Q: How does a helical minibinder hold on to a site where nonpolar side chains sit among charged groups and exposed backbone, some needing cover and others hydrogen-bond partners? The target is a glutathione S-transferase domain-containing protein from Actinomycetes, possibly just one domain of it.

Target sequence: MILHICSQAEWAVAEEEGVHAPASLDEVGFVHCSDPGTAHIPANAVFAGRTDLVLLVIDPVSLDATVRWEQGVPEHPAGILFPHVYGPINTSAVLAVVDFPPDESGVFALPRELAEQ

Starting binder: SRLEREFEVYREQIENTVRVLRDYFRRRRAGEEVSEFERSGARYRLRFMKRLYDKYREVIAEDEELRRIFGEVFEFIEEWQ

In silico complex, binder last:
Amino acid sequence: MILHICSQAEWAVAEEEGVHAPASLDEVGFVHCSDPGTAHIPANAVFAGRTDLVLLVIDPVSLDATVRWEQGVPEHPAGILFPHVYGPINTSAVLAVVDFPPDESGVFALPRELAEQ
Amino acid sequence: SRLEREFEVYREQIENTVRVLRDYFRRRRAGEEVSEFERSGARYRLRFMKRLYDKYREVIAEDEELRRIFGEVFEFIEEWQ
């Protein structure tokens, strides 16, 4: 599986429309995703201070769009790659939606629901 | 076959997952600190690879590189204990 971070409000729109099409599609041509072991990197780098986030748990086989594992921005020094989805995320590929609040120090960690799978 | 086409979706994720696992276990063997998040992520990656192996066993068995990759993953699973 792969993970995508978005707001609760963005997910509410996506549920109604059947697709999630974040601004990154227009900006860079793909949706930012992560493998579960590296989701904290974008969370702590980009979403600091946010308390309205969810994780979309996605089955990449069920995506309508192509997924590619590519260098992140910035590139990870150990060459770790990140999944980029080149089109809207069809909500039928979303297996679960998990609340993703930061801890008391404002740091994001993998939610317990995902840690126990 | 359908299973072969499904497996191709995962091929890049498999290559990246093995790279991440190699780095994790190298750091553990070197006595480096690893965060709870990194440890939980490594556990999920091992379980993910095991599930792929169980579902796509015949696809994996026909490719020498995949056999080596999954052989390495099973060594990591033993080391995890």

A: The binder meets this mixed surface with its first and second helices. The structures and binding changes discussed here all come from a computational model that assesses predicted interfaces, and none is measured. Each design is compared with the reference, the best so far, which is initially the starting binder.

Q: Binder Tyr10, in the first helix, rests against target Pro60 and Val61. What does Y10W do?

A: It ranks far worse, and the model cannot place the binder with confidence. The larger indole may not fit against this small nonpolar patch.

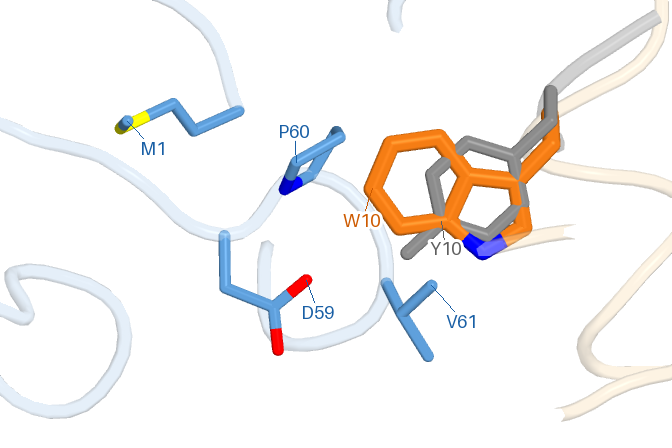
Y10W beside target Met1, Asp59, Pro60 and Val61, with the old side chain gray, the new one orange and target residues blue. Throughout, dashed lines are the polar contacts of just the one model drawn; the discussion ignores those that don't recur across predictions.

Q: In the second helix, binder Tyr44 lies against target Leu110, Leu114 and Gln117. How does Y44W fare?

A: This design scores far above the start and becomes the reference. Trp44 sits against target Pro36 instead, while binder Arg47 loses its hydrogen bond to the backbone of target Gln117. Aromatic faces pair well with proline rings, which may explain the gain.

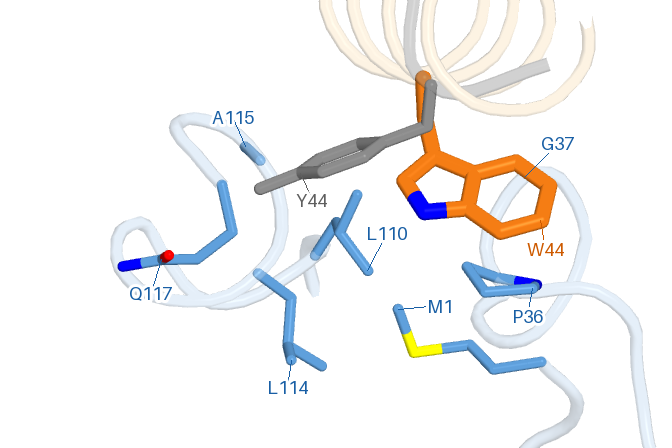
Y44W among target residues including Pro36, Leu110, Leu114 and Gln117.

Q: Binder Glu6, early in the first helix, touches target Val61. What about E6F?

A: The mutation is predicted to destabilize the complex greatly. No reliable pose emerges, so there are no contacts to explain it, but a neighboring valine is evidently no guarantee that a ring will suit.

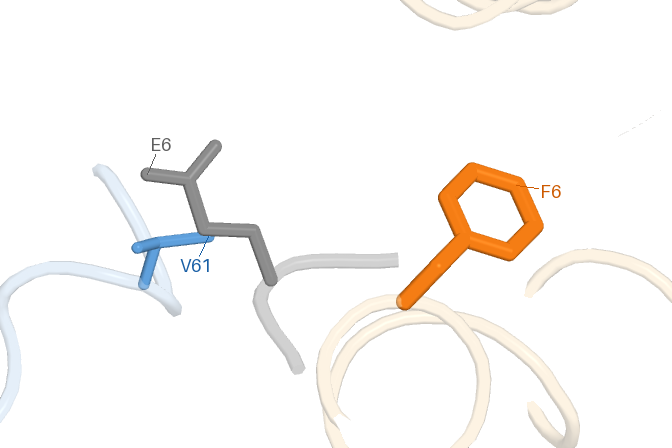
E6F, laid onto the earlier design's pose, near target Val61.

Q: Binder Phe37, in the second helix, contacts target His40, Phe108 and Ala109. What happens with F37Q?

A: It ranks better, so the reference now carries Gln37 alongside Trp44. Gln37 keeps only the contact with target His40, and binder Arg47 regains its bond to the backbone of target Gln117. A flexible, polar side chain may let this helix settle more favorably.

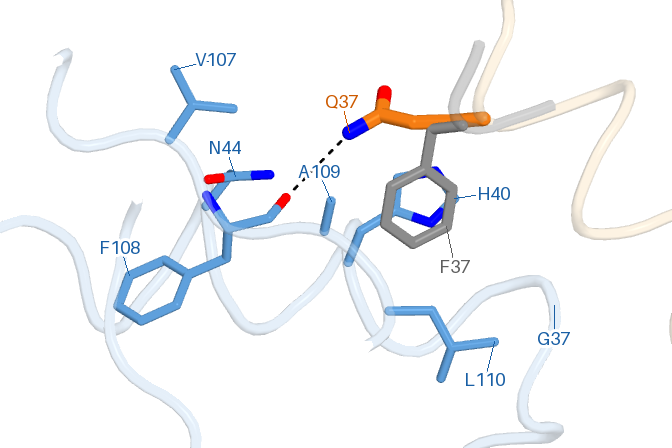
F37Q with nearby target residues, including His40, Phe108 and Ala109.

Q: Binder Glu12, in the first helix, lies against target Arg68 and Trp69, forming a salt bridge with the arginine and a hydrogen bond to the tryptophan's backbone. How does E12H compare?

A: It scores below the reference. Of those interactions, His12 retains only the packing against Trp69. Binder Gln13 and Asn16 also lose their hydrogen bonds to target Asp35. That wider disturbance may contribute, despite gains elsewhere such as a bond from binder Gln37 to target His40.

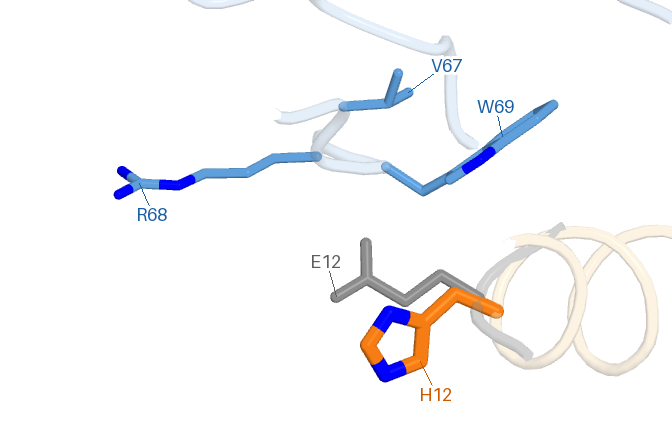
E12H beside target Val67, Arg68 and Trp69.

Q: Next door, binder Gln13 hydrogen-bonds to target Asp35 and the Met1 backbone, and leans on Trp69. What comes of Q13R?

A: The design ranks far worse, with no dependable placement on the target. Arginine could in principle pair with aspartate, but this spot probably needs glutamine's shorter reach and its ability to both donate and accept hydrogen bonds.

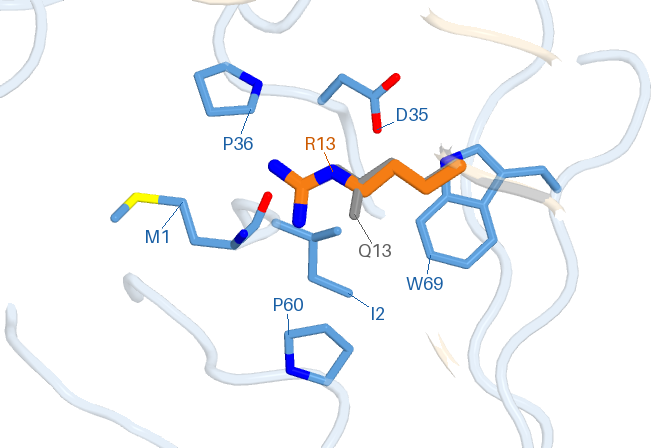
Q13R, laid onto the earlier design's pose, near target Met1, Asp35 and Trp69.

Q: Binder Val34 sits in a loop, without consistent target contact. Does V34I matter?

A: It ranks about the same, and Val34 stays. Ile34 likewise finds no lasting partner, which probably explains the indifference, although binder Arg51 gains a bond to the backbone of target Gln117.

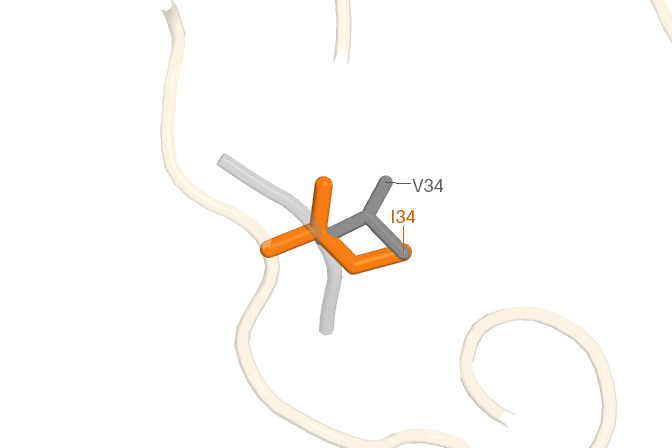
V34I, with no target residue close enough to be drawn.

Q: Binder Arg19, in the first helix, hydrogen-bonds to the backbone of target Gly79. And R19N?

A: The design scores roughly level with the reference and is not kept. Asn19 has no steady hold on the target, and binder Arg51 replaces Arg47 at the backbone of target Gln117. The bond to Gly79 appears dispensable.

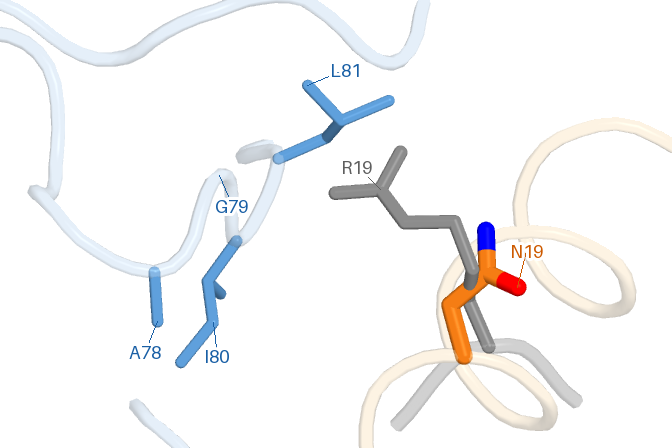
R19N near target Ala78, Gly79, Ile80 and Leu81.

Q: Back at binder Glu12, the partner of target Arg68 and Trp69, what does E12S give?

A: A large predicted destabilization. Ser12 still touches Trp69 but makes neither the salt bridge nor the backbone bond. Those losses are visible, though they need not be the cause.

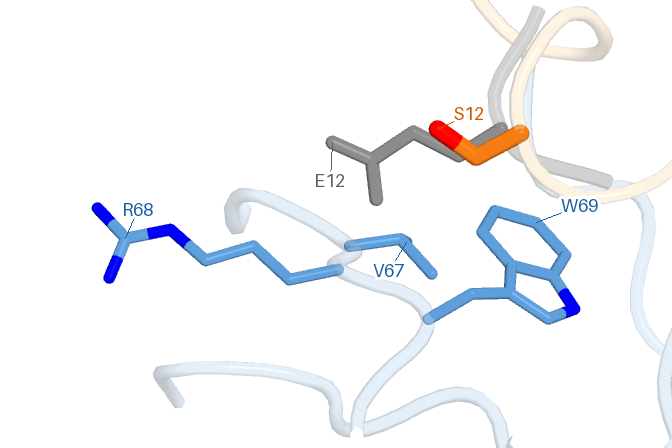
E12S beside target Val67, Arg68 and Trp69.

Q: Binder Val9, in the first helix, nestles against target Pro60 and Val61. How does V9W rank?

A: Far worse, and the binding pose becomes uncertain. As at binder position 10, tryptophan is probably too bulky where the helix passes close to the target.

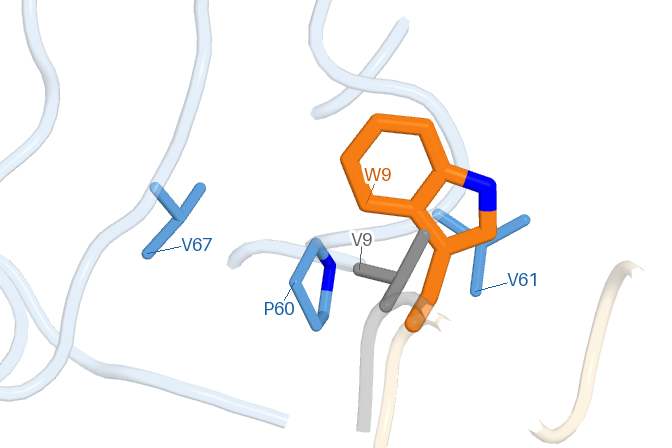
V9W near target Pro60, Val61 and Val67.

Q: What if binder Glu6, against target Val61, takes the mutation E6P?

A: That scores far below the reference. Pro6 still touches Val61, while some hydrogen bonds from the second helix rearrange. Proline lacks the backbone NH used in helical hydrogen bonding, so the cost may lie in the binder's own helix.

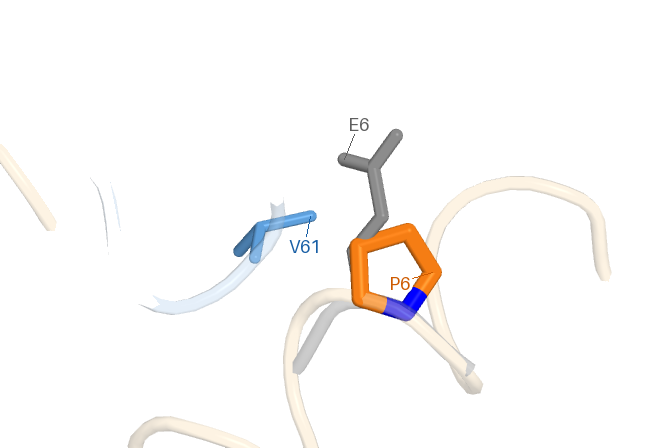
E6P beside target Val61.

Q: Binder Glu6 touches target Val61 as before, but the reference now includes Gln37. How does E6F do in this background?

A: Again it ranks far worse. This time there is a pose, in which Phe6 makes no sustained target contact. Binder Trp44 gains packing, while Arg45 and Arg47 lose interactions. Together with the proline result, this suggests that position 6 benefits from a polar, helix-friendly residue.

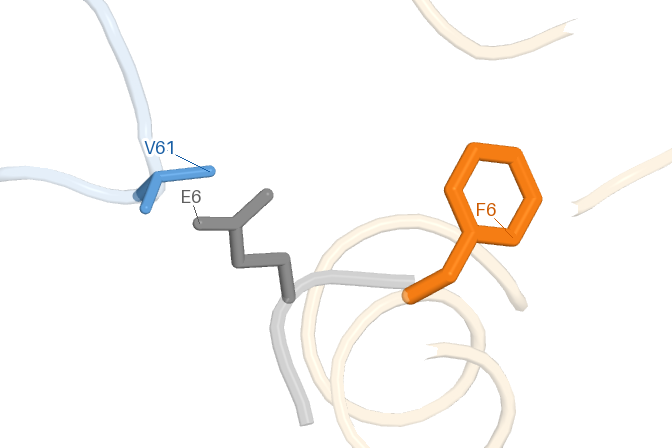
E6F beside target Val61.

Q: Binder Tyr56, in the second helix, only grazes target Val61. What is the effect of Y56W?

A: It is predicted to destabilize the complex substantially. Trp56 has no regular target contact, and the bond to the backbone of target Gln117 passes from binder Arg47 to Arg51. These small shifts do not explain so large a drop.

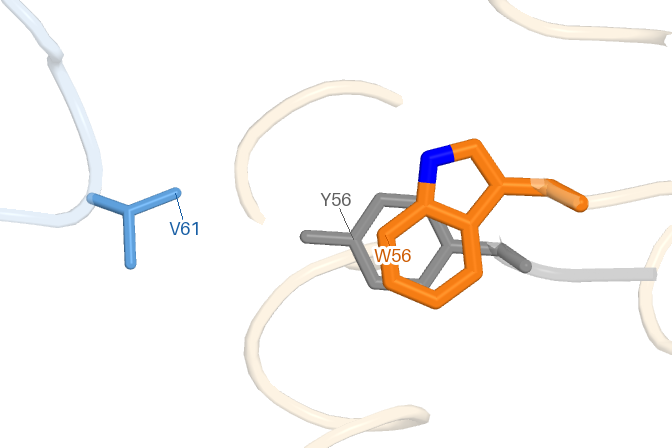
Y56W near target Val61.

Q: E12G removes the binder side chain that engages target Arg68 and Trp69. Where does that land?

A: About even with the reference, which keeps Glu12. Gly12 merely brushes Trp69, with no salt bridge or hydrogen bond. Losing those bonds therefore cannot alone account for the histidine and serine results, and the contacts leave glycine's tolerance unexplained.

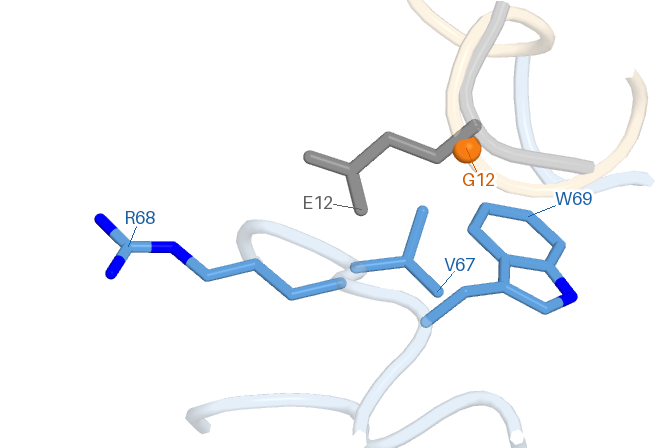
E12G beside target Val67, Arg68 and Trp69.

Q: Binder Val20, in the first helix, makes glancing contact with target Ile80. What about V20L?

A: The ranking hardly moves, and Val20 remains. Leu20 touches Ile80 just as lightly, so its extra carbon seems to add little. Binder Asn16 and Arg45 lose bonds to target Asp35, while binder Arg51 gains one to the backbone of target Gln117.

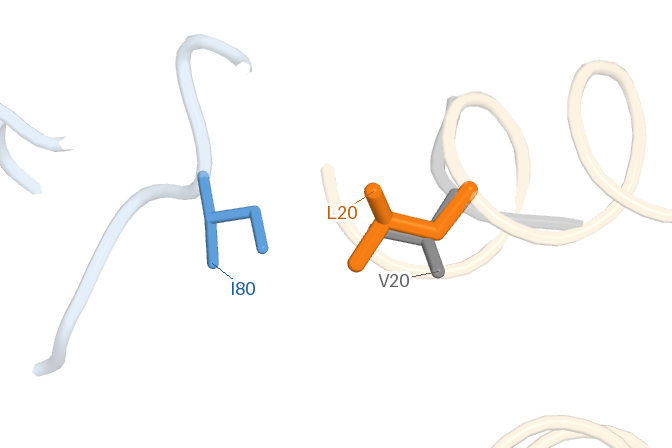
V20L next to target Ile80.

Q: Binder Gln13 links target Met1, Asp35 and Trp69. How does Q13Y turn out?

A: It scores far below the reference. Tyr13 lies against Trp69 but loses the hydrogen bonds, and binder Asn16 also loses its bond to target Asp35. As with arginine, a larger side chain seems unable to reproduce the amide's geometry.

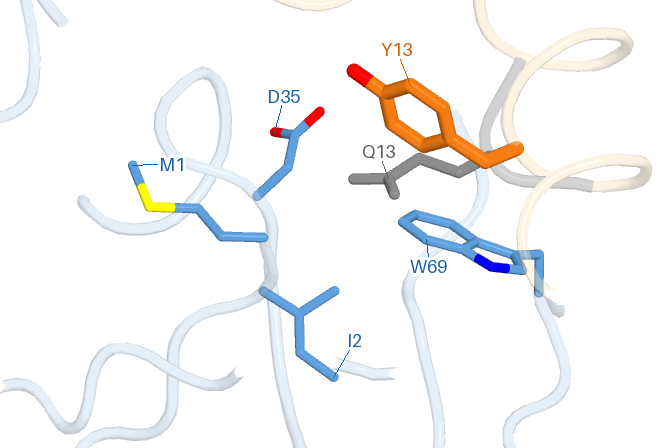
Q13Y among target Met1, Ile2, Asp35 and Trp69.

Q: Binder Arg19 reaches the backbone of target Gly79. What does R19K change?

A: Predicted stability is essentially unchanged, so Arg19 stays. Lys19 preserves the hydrogen bond, but asparagine does about as well without it, suggesting a permissive position.

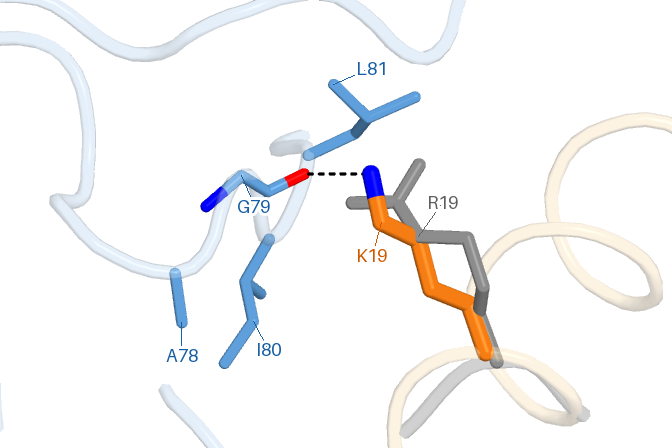
R19K near target Ala78, Gly79, Ile80 and Leu81.

Q: Binder Arg45, in the second helix, rests against target Asp35 and forms a salt bridge with it. How does R45Y fare?

A: It ranks better and becomes the reference. Tyr45 hydrogen-bonds to target Asp35 and Thr38, and packs against them and Gly37. Binder Trp44 also reaches target Gly37, and binder Arg51 bonds to the backbone of target Gln117. A ring that covers this loop while offering a hydroxyl probably outweighs the lost charge pair.

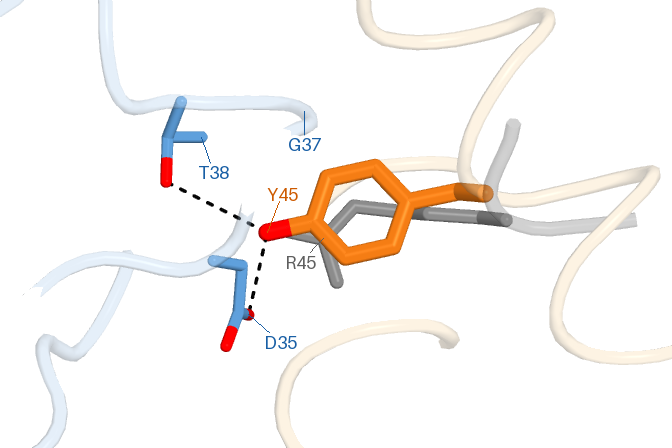
R45Y beside target Asp35, Gly37 and Thr38.

Q: Which design is best overall?

A: The one combining Y44W, F37Q and R45Y, which ranks far better than the start and has a confidently predicted interface.

Its sequence: SRLEREFEVYREQIENTVRVLRDYFRRRRAGEEVSEQERSGARWYLRFMKRLYDKYREVIAEDEELRRIFGEVFEFIEEWQ

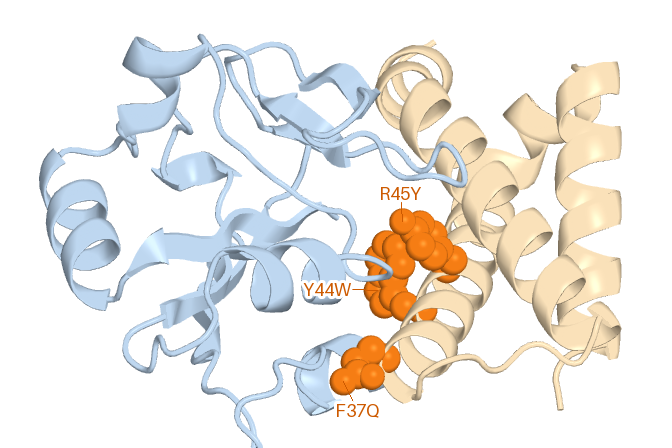
The final complex, with the target pale blue, the binder pale orange and side chains that differ from the start as orange spheres.

Q: What does this target want from a binder, then?

A: On the binder's second helix, the predictions favor Trp44 and Tyr45 covering the target loop from Asp35 to Thr38, and polar Gln37 beside target His40. Binder Arg47 and Arg51 bond to the backbone at the target's C terminus, though those bonds come and go without tracking the ranking.

On the first helix, they favor keeping compact Val9 and aromatic Tyr10 against target Pro60 and Val61, with Glu6 alongside. The amide of binder Gln13 ties into target Met1 and Asp35, accompanied by binder Asn16, which is never varied. Binder Glu12 pairs with target Arg68, although glycine there ranks similarly. Positions 19, 20 and 34 tolerate the mutations tried.

The predictions disfavor tryptophan at binder positions 9, 10 and 56, phenylalanine or proline at 6, histidine or serine at 12, and arginine or tyrosine at 13. Aromatic substitutions are favored at the target's Asp35 loop and disfavored everywhere else they are tried.